A phenylalanine on a helix near the C-terminus marks this site, with a lysine one turn back, glutamines close by and an acidic tail beyond. The target is a thioredoxin-dependent peroxiredoxin from Panheteroptera, possibly one domain of it, and the binder is a nanobody. Every structure and binding change here is a computational prediction, not an observation.

Target: MSIAAFHFIGCSGRAGLLMKFILPISKEASDKLHHVTKRAPHWKATAIVNGHVTKLDMNDYKGRYVVLFFYAHNFSKVDASEINRLSDRIADFRTVHTEIVACSTDSHLSHLTWAKKSRGEGGVSGVKIPLIADPTHIIARDYGVYLPEKGHCLRAHFVIDRRGVLRHVAINDPLIGRGTDELLRIVKALQFSDQVEEPLVADWTPDP

Starting nanobody: EVQLVESGGGLVQAGGSLRLSCVASGIKIDRGPVAWYRQPPGNERDWVATIFVKEEFYADSVKGRFTVSRDNAKNTLYLQMNSLEPEDTATYYCWDLDRKIWGQGTLVTVSS

In silico complex, binder last:
């Protein structure tokens, strides 16, 4: 009886058949990725806004694009440079009805101190974007960007559309600060794509 | 060679209407975000409205009173301003976000 050889051949043929059955599952996930891949995890947080402590809720941003911008920790040179650049450019984002919200696992008291510290001393004084606090790590874990061995977030950001759907994710090496122009380009490309069904080529801009 | 030219400003009484135009030359303003800003006397420029393809965005202070539009054939951005208030007094500017180009401005004065 060649049951062992038949099982070998059958397993080999069944392995190929299993790959075909896995394809329908991949096709279903691929169909979801063509339009909208995932809803962004909901968040509520204590925040520093224009030097004041307040509470923010993700639901308050419905109808606007939001960039949820994770950074490693307050008082870091790379993180301060990113936050200060985004703050300086926030008018460009708001011109296209887009908000930026920065998040770290630091406490809101640490955020408040950082927001009062001058830029020459490593601060972000005058910051025009909200700094939300995630000291419980719930937001960072829900977004999959928490580094438990380090106790802080990856250098990552998420572009969330007007309906709360994740449209873009980027993660940088911790030593490499993120570029503001590319983030704005992505936001504009997504908004253009929402309105005009045409392929958007590499390095796409609205007015090439 | 490349410029944005605003027109249509003037003196109007409170409650009145004006229509501003911004004509682009040397570039097309049919796809990218183009915006109206205003600078009240002695103040910084404030965002007023944006059109990006067909979507329109408005500052809260003008929502329901102002309408932004664009005529691609004429390469012209418009701002229809209704129910004008003295607080709307400002120099109004056209802004091409992608190219970082401002127009020269057109003065709107709303009297009581």
């Amino acid at each position: 009886m060649s049951i062992a050889a038949f099982h070998f051949i059958g397993c080999s043929g069944r392995a190929g058949l299993l790959m075909k059955f896995i394809l329908p599952i991949s096709k279903e996930a691929s169909d979801k990725l063509h339009h909208v891949t995932k809803r962004a995890p909901h968040w509520k947080a204590t925040a520093i806004v224009n030097g004041h402590v307040t509470k923010l809720d993700m639901n308050d941003y419905k109808g606007r694009y939001v960039v949820l911008f994770f950074y490693a920790h307050n008082f870091s040179k790379v993180d301060a440079s990113e936050i200060n650049r985004l703050s300086d450019r926030i008018a460009d984002f708001r011109t296209v009805h887009t908000e930026i919200v920065a998040c770290s696992t630091d406490s809101h008291l640490s955020h408040l101190t950082w927001a009062k510290k001058s830029r020459g001393e490593g601060g972000v004084s005058g910051v025009k974007i909200p700094l939300i606090a995630d000291p419980t790590h719930i937001i960072a874990r829900d977004y999959g960007v928490y580094l438990p061995e380090k106790g802080h977030c990856l250098r990552a950001h998420f572009v969330i559309d007007r309906r709360g759907v994740l449209r873009h994710v980027a993660i940088n090496d911790p030593l490499i600060g993120r570029g503001t122009d590319e983030l704005l380009r992505i936001v504009k490309a997504l908004q253009f794509s929402d309105q005009v069904e045409e392929p958007l080529v590499a390095d796409w801009t609205p007015d090439p | 060679e490349v410029q944005l030219v605003e027109s249509g400003g003037g003196l109007v009484q409170a409650g009145g209407s004006l229509r501003l135009s911004c004509v682009a030359s040397g570039i097309k303003i049919d796809r990218g975000p183009v915006a109206w800003y205003r600078q009240p006397p002695g103040n910084e420029r404030d965002w007023v409205a944006t059109i990006f393809v067909k979507e329109e965005f408005y500052a809260d202070s003008v929502k329901g009173r102002f309408t932004v539009s664009r005529d691609n054939a004429k390469n012209t951005l418009y701002l229809q301003m209704n129910s004008l208030e003295p607080e709307d007094t400002a120099t109004y500017y056209c802004w091409d976000l992608d190219r970082k180009i401002w127009g020269q401005g057109t003065l709107v004065t709303v009297s009581s």

Numbering runs sequentially along each chain, not by an antibody scheme. The nanobody's CDR2 lies against the target helix bearing K188, Q191, F192 and Q195. CDR1 and CDR3 reach the target's tail at E198, P206 and D207, while CDR3 and the framework meet a second helix at D92 and T95. Each step mutates the working design, the best so far.

## Step 1: V53K

Think of V53K as a predicted downgrade to binding. The CDR2 valine packs against the target's F192, Q195 and V196, whereas lysine finds no steady contact and the nanobody docks differently. A long, charged side chain probably suits this largely nonpolar patch poorly. V53 stays.

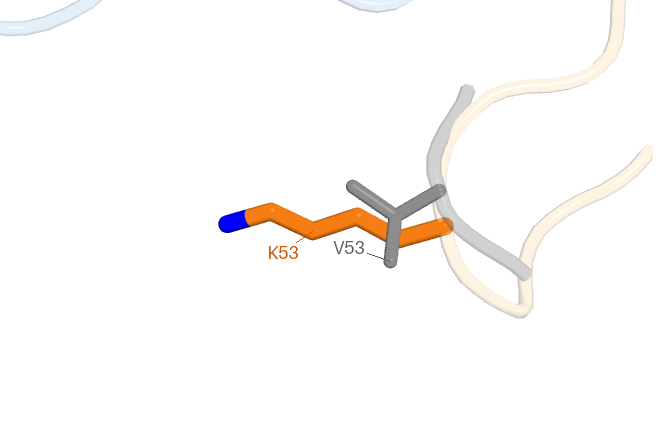
V53K, with the old binder laid onto the new pose, the old side chain gray and the new one orange; target residues, blue in close-ups, are too distant to be drawn here. These views use one predicted model apiece and draw its polar contacts as dashes; the text counts only contacts that most of the models share.

## Step 2: R31M

For the R31M variant, predicted affinity falls relative to the working design. In CDR1, R31 lies against the target's F192, forms a salt bridge with E198 and hydrogen-bonds to the P206 backbone. Methionine keeps only the F192 contact. Nearby, the binder's P33 gains packing on P206 and its D98 stops packing on K188. Arginine's charged tip seems to matter as well as its greasy stem, and R31 stays.

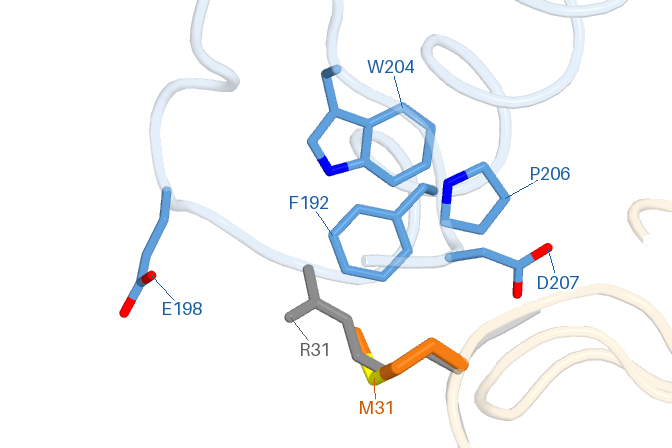
R31M beside target F192, E198, P206 and D207.

## Step 3: T50R/R99I

Computed against the working design, T50R/R99I is strongly negative for binding. T50 in CDR2 packs on the target's T95 and hydrogen-bonds to its backbone, while R99 in CDR3 pairs with the target's D207. The variant has no reliable pose. Crowding at T95 and the missing charge are both plausible causes, and neither mutation is kept.

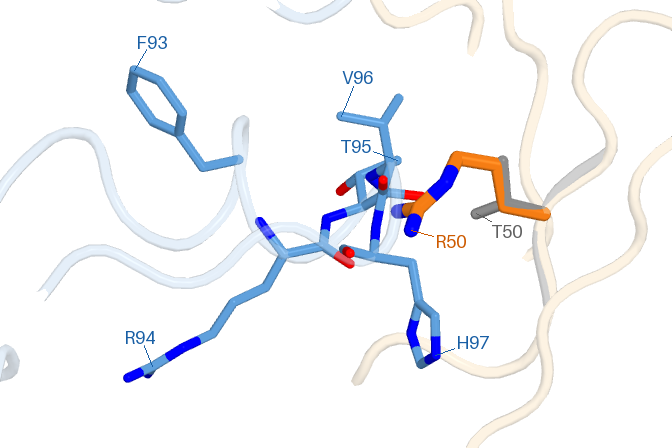
T50R laid onto the earlier pose, near target R94, T95 and V96.

## Step 4: R31S/R99W/K100Y

Think of R31S/R99W/K100Y as an expected loss of binding. The three basic residues form salt bridges with the target's E198, D207 and D92, respectively. In the variant, S31 and W99 hold no steady contact, and the nanobody shifts so that Y100 meets the target's V49 and Y61. Removing all three charge pairs probably unseats it, so the working design stands.

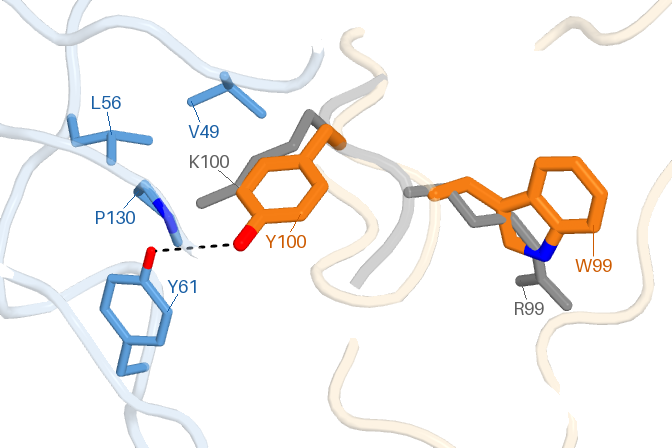
K100Y and R99W with target V49, L56, Y61 and P130, the old binder laid onto the new pose.

## Step 5: F52I

For the F52I variant, modelled affinity drops sharply. The CDR2 ring lies across the target's K188, Q191 and F192, and its backbone hydrogen-bonds to Q195. With isoleucine, no dependable pose emerges. Hydrophobicity alone appears insufficient: a branched side chain probably cannot cover the helix as a broad, flat ring does. F52 stays.

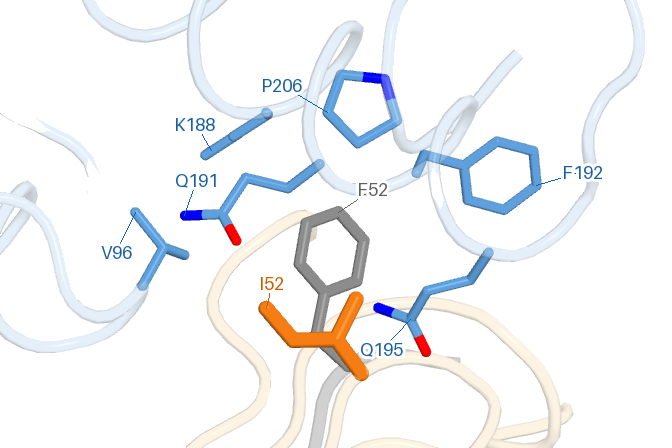
F52I among target K188, Q191, F192 and Q195.

## Step 6: R99N

Set against the working design, R99N computes as negative for binding. Arginine packs on the target's D207 and forms a salt bridge with it, but the shorter, neutral asparagine only grazes it. The binder's D98 also stops packing on K188. This suggests that the charge pair helps in this design, and R99 stays.

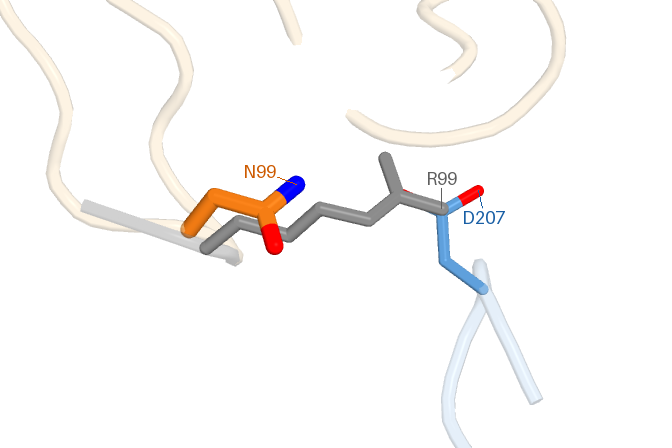
R99N next to target D207.

## Step 7: D98V

Think of D98V as a predicted setback for binding. This CDR3 aspartate forms a salt bridge with the target's K188 and packs on K188 and P206, but sits near the like charge of D207. Valine keeps only the P206 contact, and the binder's R31 loses its hydrogen bond to P206. The salt bridge seems worth more than the repulsion costs, and D98 stays.

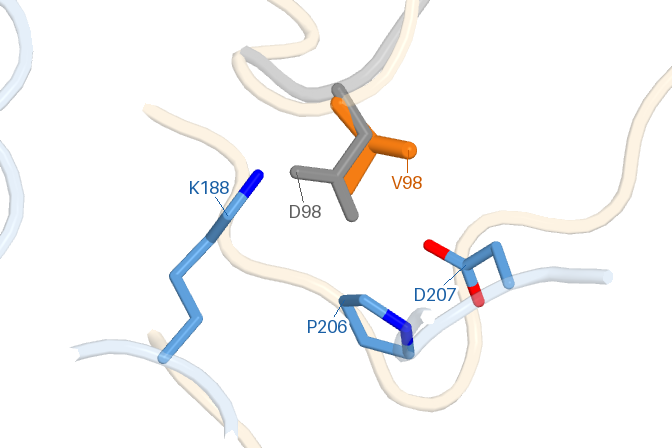
D98V with target K188, P206 and D207.

## Step 8: D30G

For the D30G variant, predicted affinity rises. In CDR1, D30 brings a negative charge near the target's D207 without any compensating salt bridge, and glycine merely brushes that residue. The binder's R31 trades its hydrogen bond to P206 for one from its own backbone to D207. Binder D96 no longer sits close to D207, though D98 loses its packing on K188. Relief of repulsion, perhaps with a more flexible loop, is the likely explanation. G30 enters the working design.

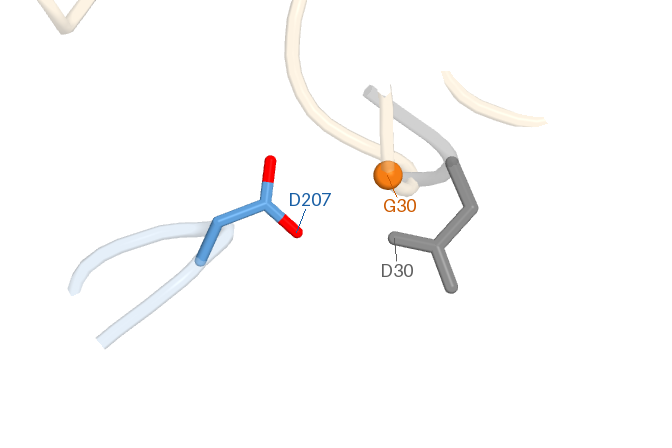
D30G next to target D207.

## Step 9: E55Y

Computed against the new working design, E55Y is about flat for binding. The CDR2 glutamate forms a salt bridge with the target's R162 and hydrogen-bonds to Q195. Tyrosine instead hydrogen-bonds to R162 and packs on R162, D194 and Q195, keeping the backbone bond to Q195. The added packing seems to offset the lost charge pair and small losses at the binder's Y37, F52 and F57. E55 stays.

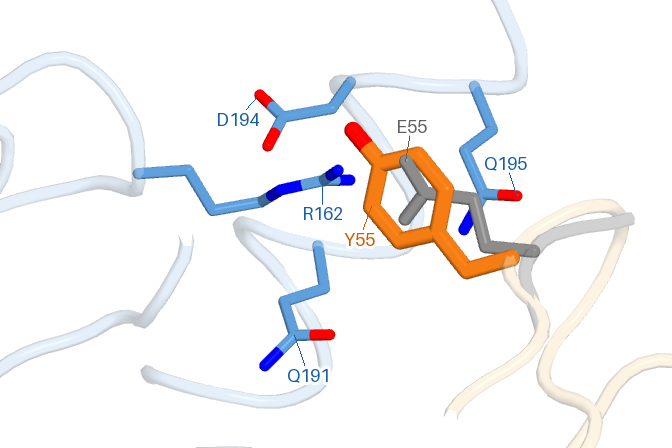
E55Y with target R162, Q191, D194 and Q195.

## Step 10: F52Y/E55Y/F57W

Think of F52Y/E55Y/F57W as a predicted upgrade to binding. Y52 keeps the ring against the target helix, adds a hydrogen bond to the K188 backbone and reaches P206, while leaving V96. Y55 replaces the salt bridge with hydrogen bonds to the target's R162 and D194, and packs on R162, Q191 and Q195. W57 still covers the target's V96 and H97 but exchanges R162 for Q191.

These CDR2 rings all touch Q191, and their polar groups plausibly suit a partly polar surface. Since E55Y alone is neutral, the gain probably needs at least one of the other mutations, though neither is isolated. All three are carried forward.

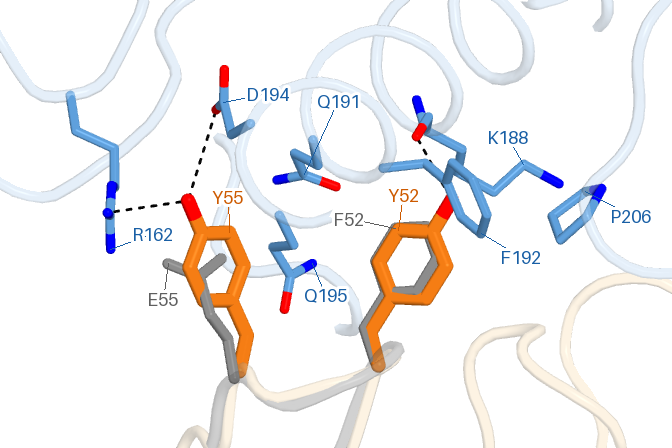
F52Y and E55Y with target R162, K188, Q191, F192, D194 and Q195.

## Step 11: I29Y/K54D/W57R

For the I29Y/K54D/W57R variant, expected affinity falls steeply. I29 in CDR1 has no steady target contact, K54 in CDR2 bonds to the target's Q195 through its backbone, and W57 covers the target's V96, H97 and Q191. The variant cannot be placed with confidence. Swapping that ring for a positive charge near the target's R162 is a reasonable suspect, but the other mutations may contribute. None is kept.

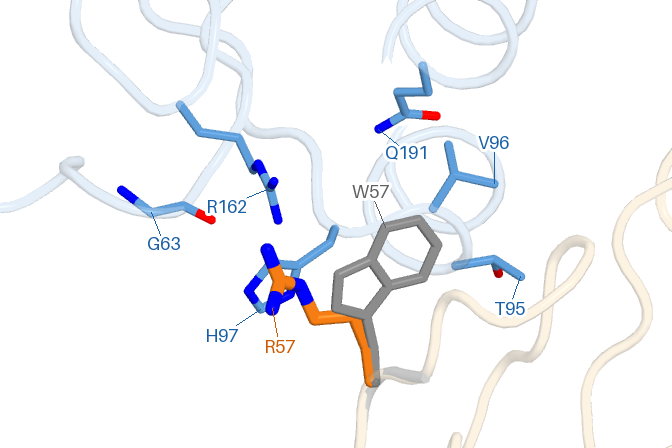
W57R laid onto the earlier pose, near target V96, H97, R162 and Q191.

## Step 12: V53D

Compared with the working design, V53D computes as strongly negative for binding. Valine packs on the target's F192 and Q195, and aspartate keeps only F192. Despite small gains elsewhere, the binder's R31 loses its salt bridge with E198, and Y52 loses its Q191 packing and Q195 hydrogen bond. Both charges have now fared worse here, which suggests that the patch prefers a nonpolar side chain. V53 stays.

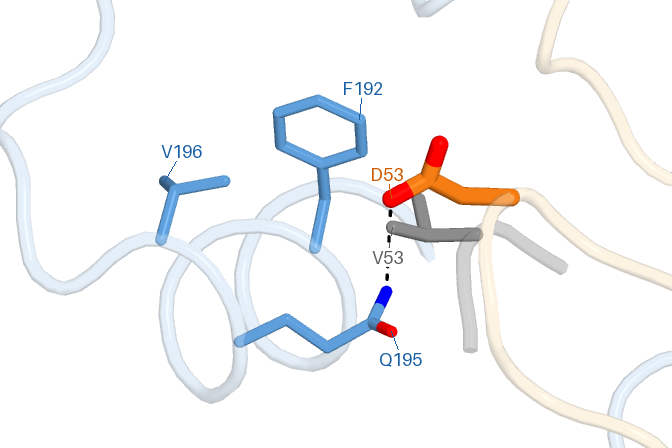
V53D against target F192, Q195 and V196.

## Step 13: T50S/Y55L

Think of T50S/Y55L as a modelled downgrade to binding. Serine keeps the hydrogen bond to the target's T95 backbone but, lacking the methyl group, no longer packs there. Leucine holds Q195 but gives up R162, Q191 and D194. The binder's R31 and Y37 gain contacts, while K100 loses its salt bridge with D92. Either the lost packing or the lost polar contacts could be responsible, and neither mutation is kept.

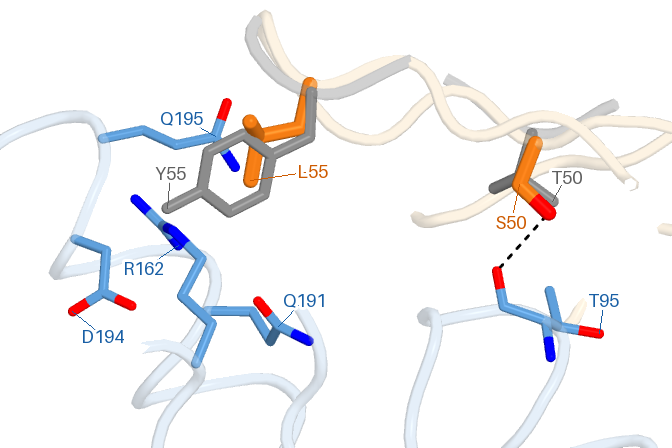
Y55L and T50S with target T95, R162, Q191, D194 and Q195.

## Step 14: R31M/A35L/T50Q

For the R31M/A35L/T50Q variant, predicted affinity declines. The nanobody docks differently: M31 leaves the target's F192, E198 and D207 for its R94 and H97, and Q50 leaves T95 for the target's N50 and H52. Alanine 35 in CDR1 just skims T95, and leucine finds no steady partner. R31M is already unfavorable alone in step 2, and extra bulk near T95 may add to that. The working design stands.

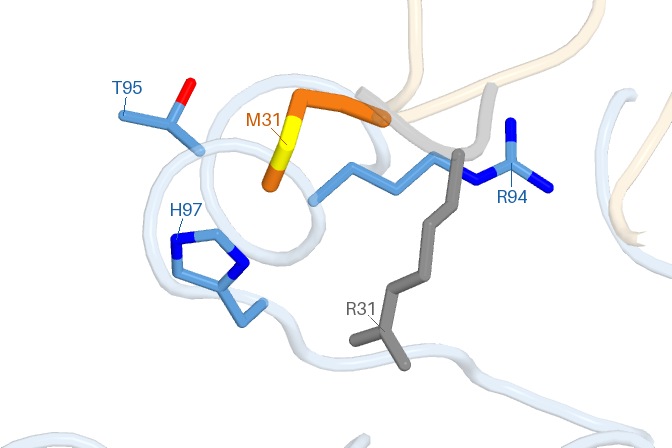
R31M near target R94, T95 and H97, the old binder laid onto the new pose.

## Step 15: Y52H/W57F/L97V

Computed against the working design, Y52H/W57F/L97V is heavily negative for binding, with no trustworthy pose. All three side chains shrink: Y52 on the target's K188 to F192 stretch, W57 on its V96, H97 and Q191, and CDR3's L97 on its D92. Phenylalanine serves at 57 in earlier designs, so suspicion leans toward the other two, particularly the smaller, more polar ring at 52. None is kept.

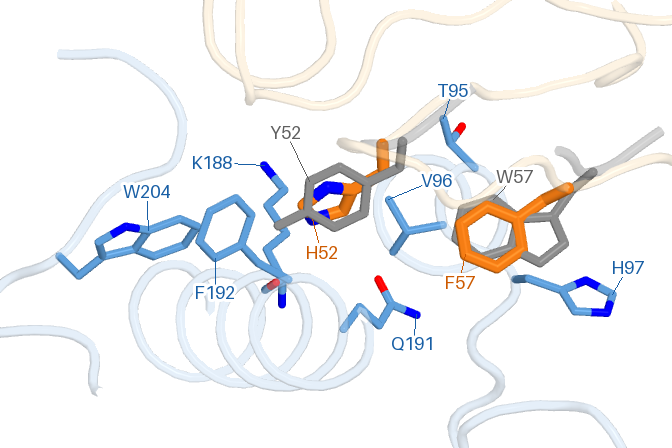
Y52H and W57F with target V96, H97, K188, Q191 and F192.

## Step 16: G32L

Think of G32L as a neutral mutation for predicted binding. The CDR1 glycine makes a backbone hydrogen bond to the target's D207, while leucine packs on P206 and D207 instead. The binder's R31 also loses its bond to D207, P33 moves from K188 to P206, and D96 replaces D98 near D207's charge. Packing appears to roughly repay the lost hydrogen bonds, and G32 stays.

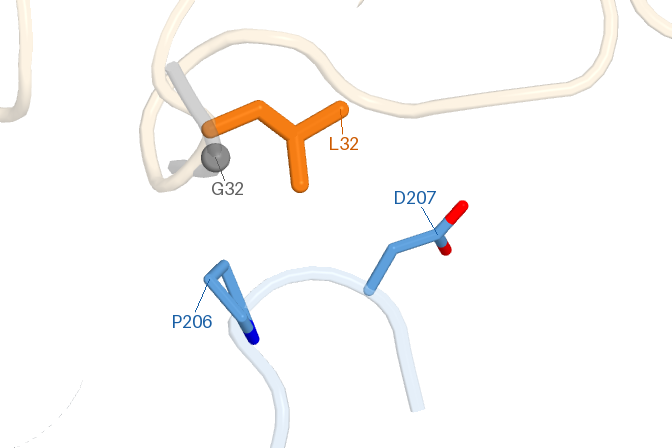
G32L beside target P206 and D207.

## Step 17: L97H/K100R

For the L97H/K100R variant, predicted affinity goes up. The binder's L97 touches only the target's D92. Histidine packs on D92, T95, V96, L184 and K188, and hydrogen-bonds to K188 and the D92 backbone, linking the two helices. R100, like the lysine, pairs with D92 while sitting near the target's positive R89. The contacts point to histidine, a ring that can both pack and hydrogen-bond, although the mutations are not tested separately. Both are kept.

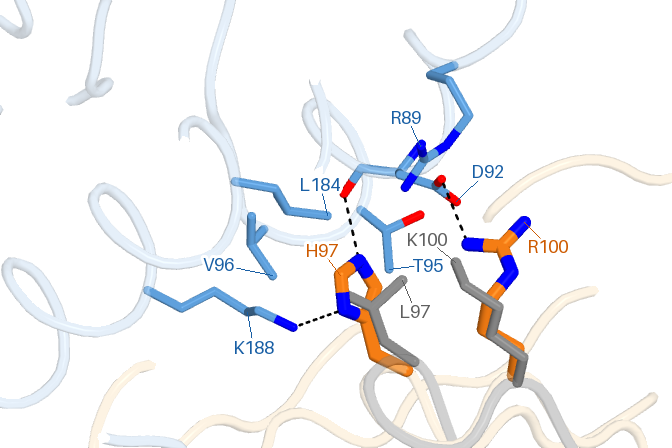
L97H and K100R with target R89, D92, T95, V96, L184 and K188.

## What the target wants

The best design overall carries D30G/F52Y/E55Y/F57W/L97H/K100R. It has a confidently modelled interface and is predicted to bind far better than the starting nanobody.

Final nanobody: EVQLVESGGGLVQAGGSLRLSCVASGIKIGRGPVAWYRQPPGNERDWVATIYVKYEWYADSVKGRFTVSRDNAKNTLYLQMNSLEPEDTATYYCWDHDRRIWGQGTLVTVSS

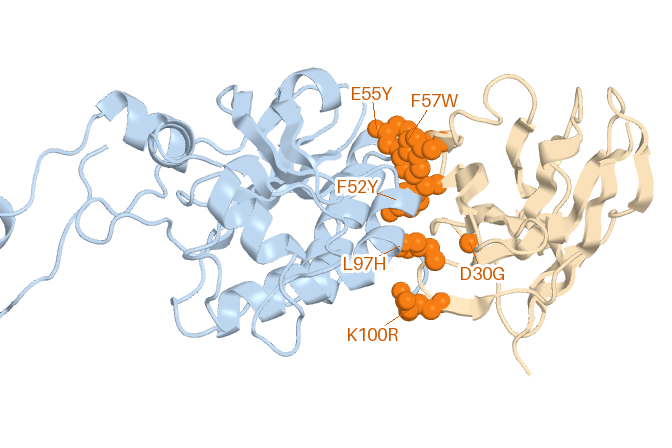
The final complex, with the target pale blue, the binder pale orange and side chains that differ from the start as orange spheres.

The predictions favor an aromatic CDR2: tyrosine at binder position 52 across the target's K188, Q191 and F192, tyrosine at 55 toward R162 and D194, and tryptophan at 57 over V96 and H97, a combination supported as a set. They favor a small nonpolar residue at 53 against F192, and threonine at 50 against T95. In CDR3, they favor histidine at 97 between the helices, tested together with arginine at 100.

Around this core, the predictions favor matched charges, with binder R31 facing E198, D98 facing K188 and a basic residue at 100 facing D92. Arginine at 99 is preferred in the starting design, though it is not among the final contacts. They disfavor an acid at 30 near D207, either charge at 53 and isoleucine in place of the ring at 52. Variants that enlarge 50 or strip several salt bridges at once also fare worse.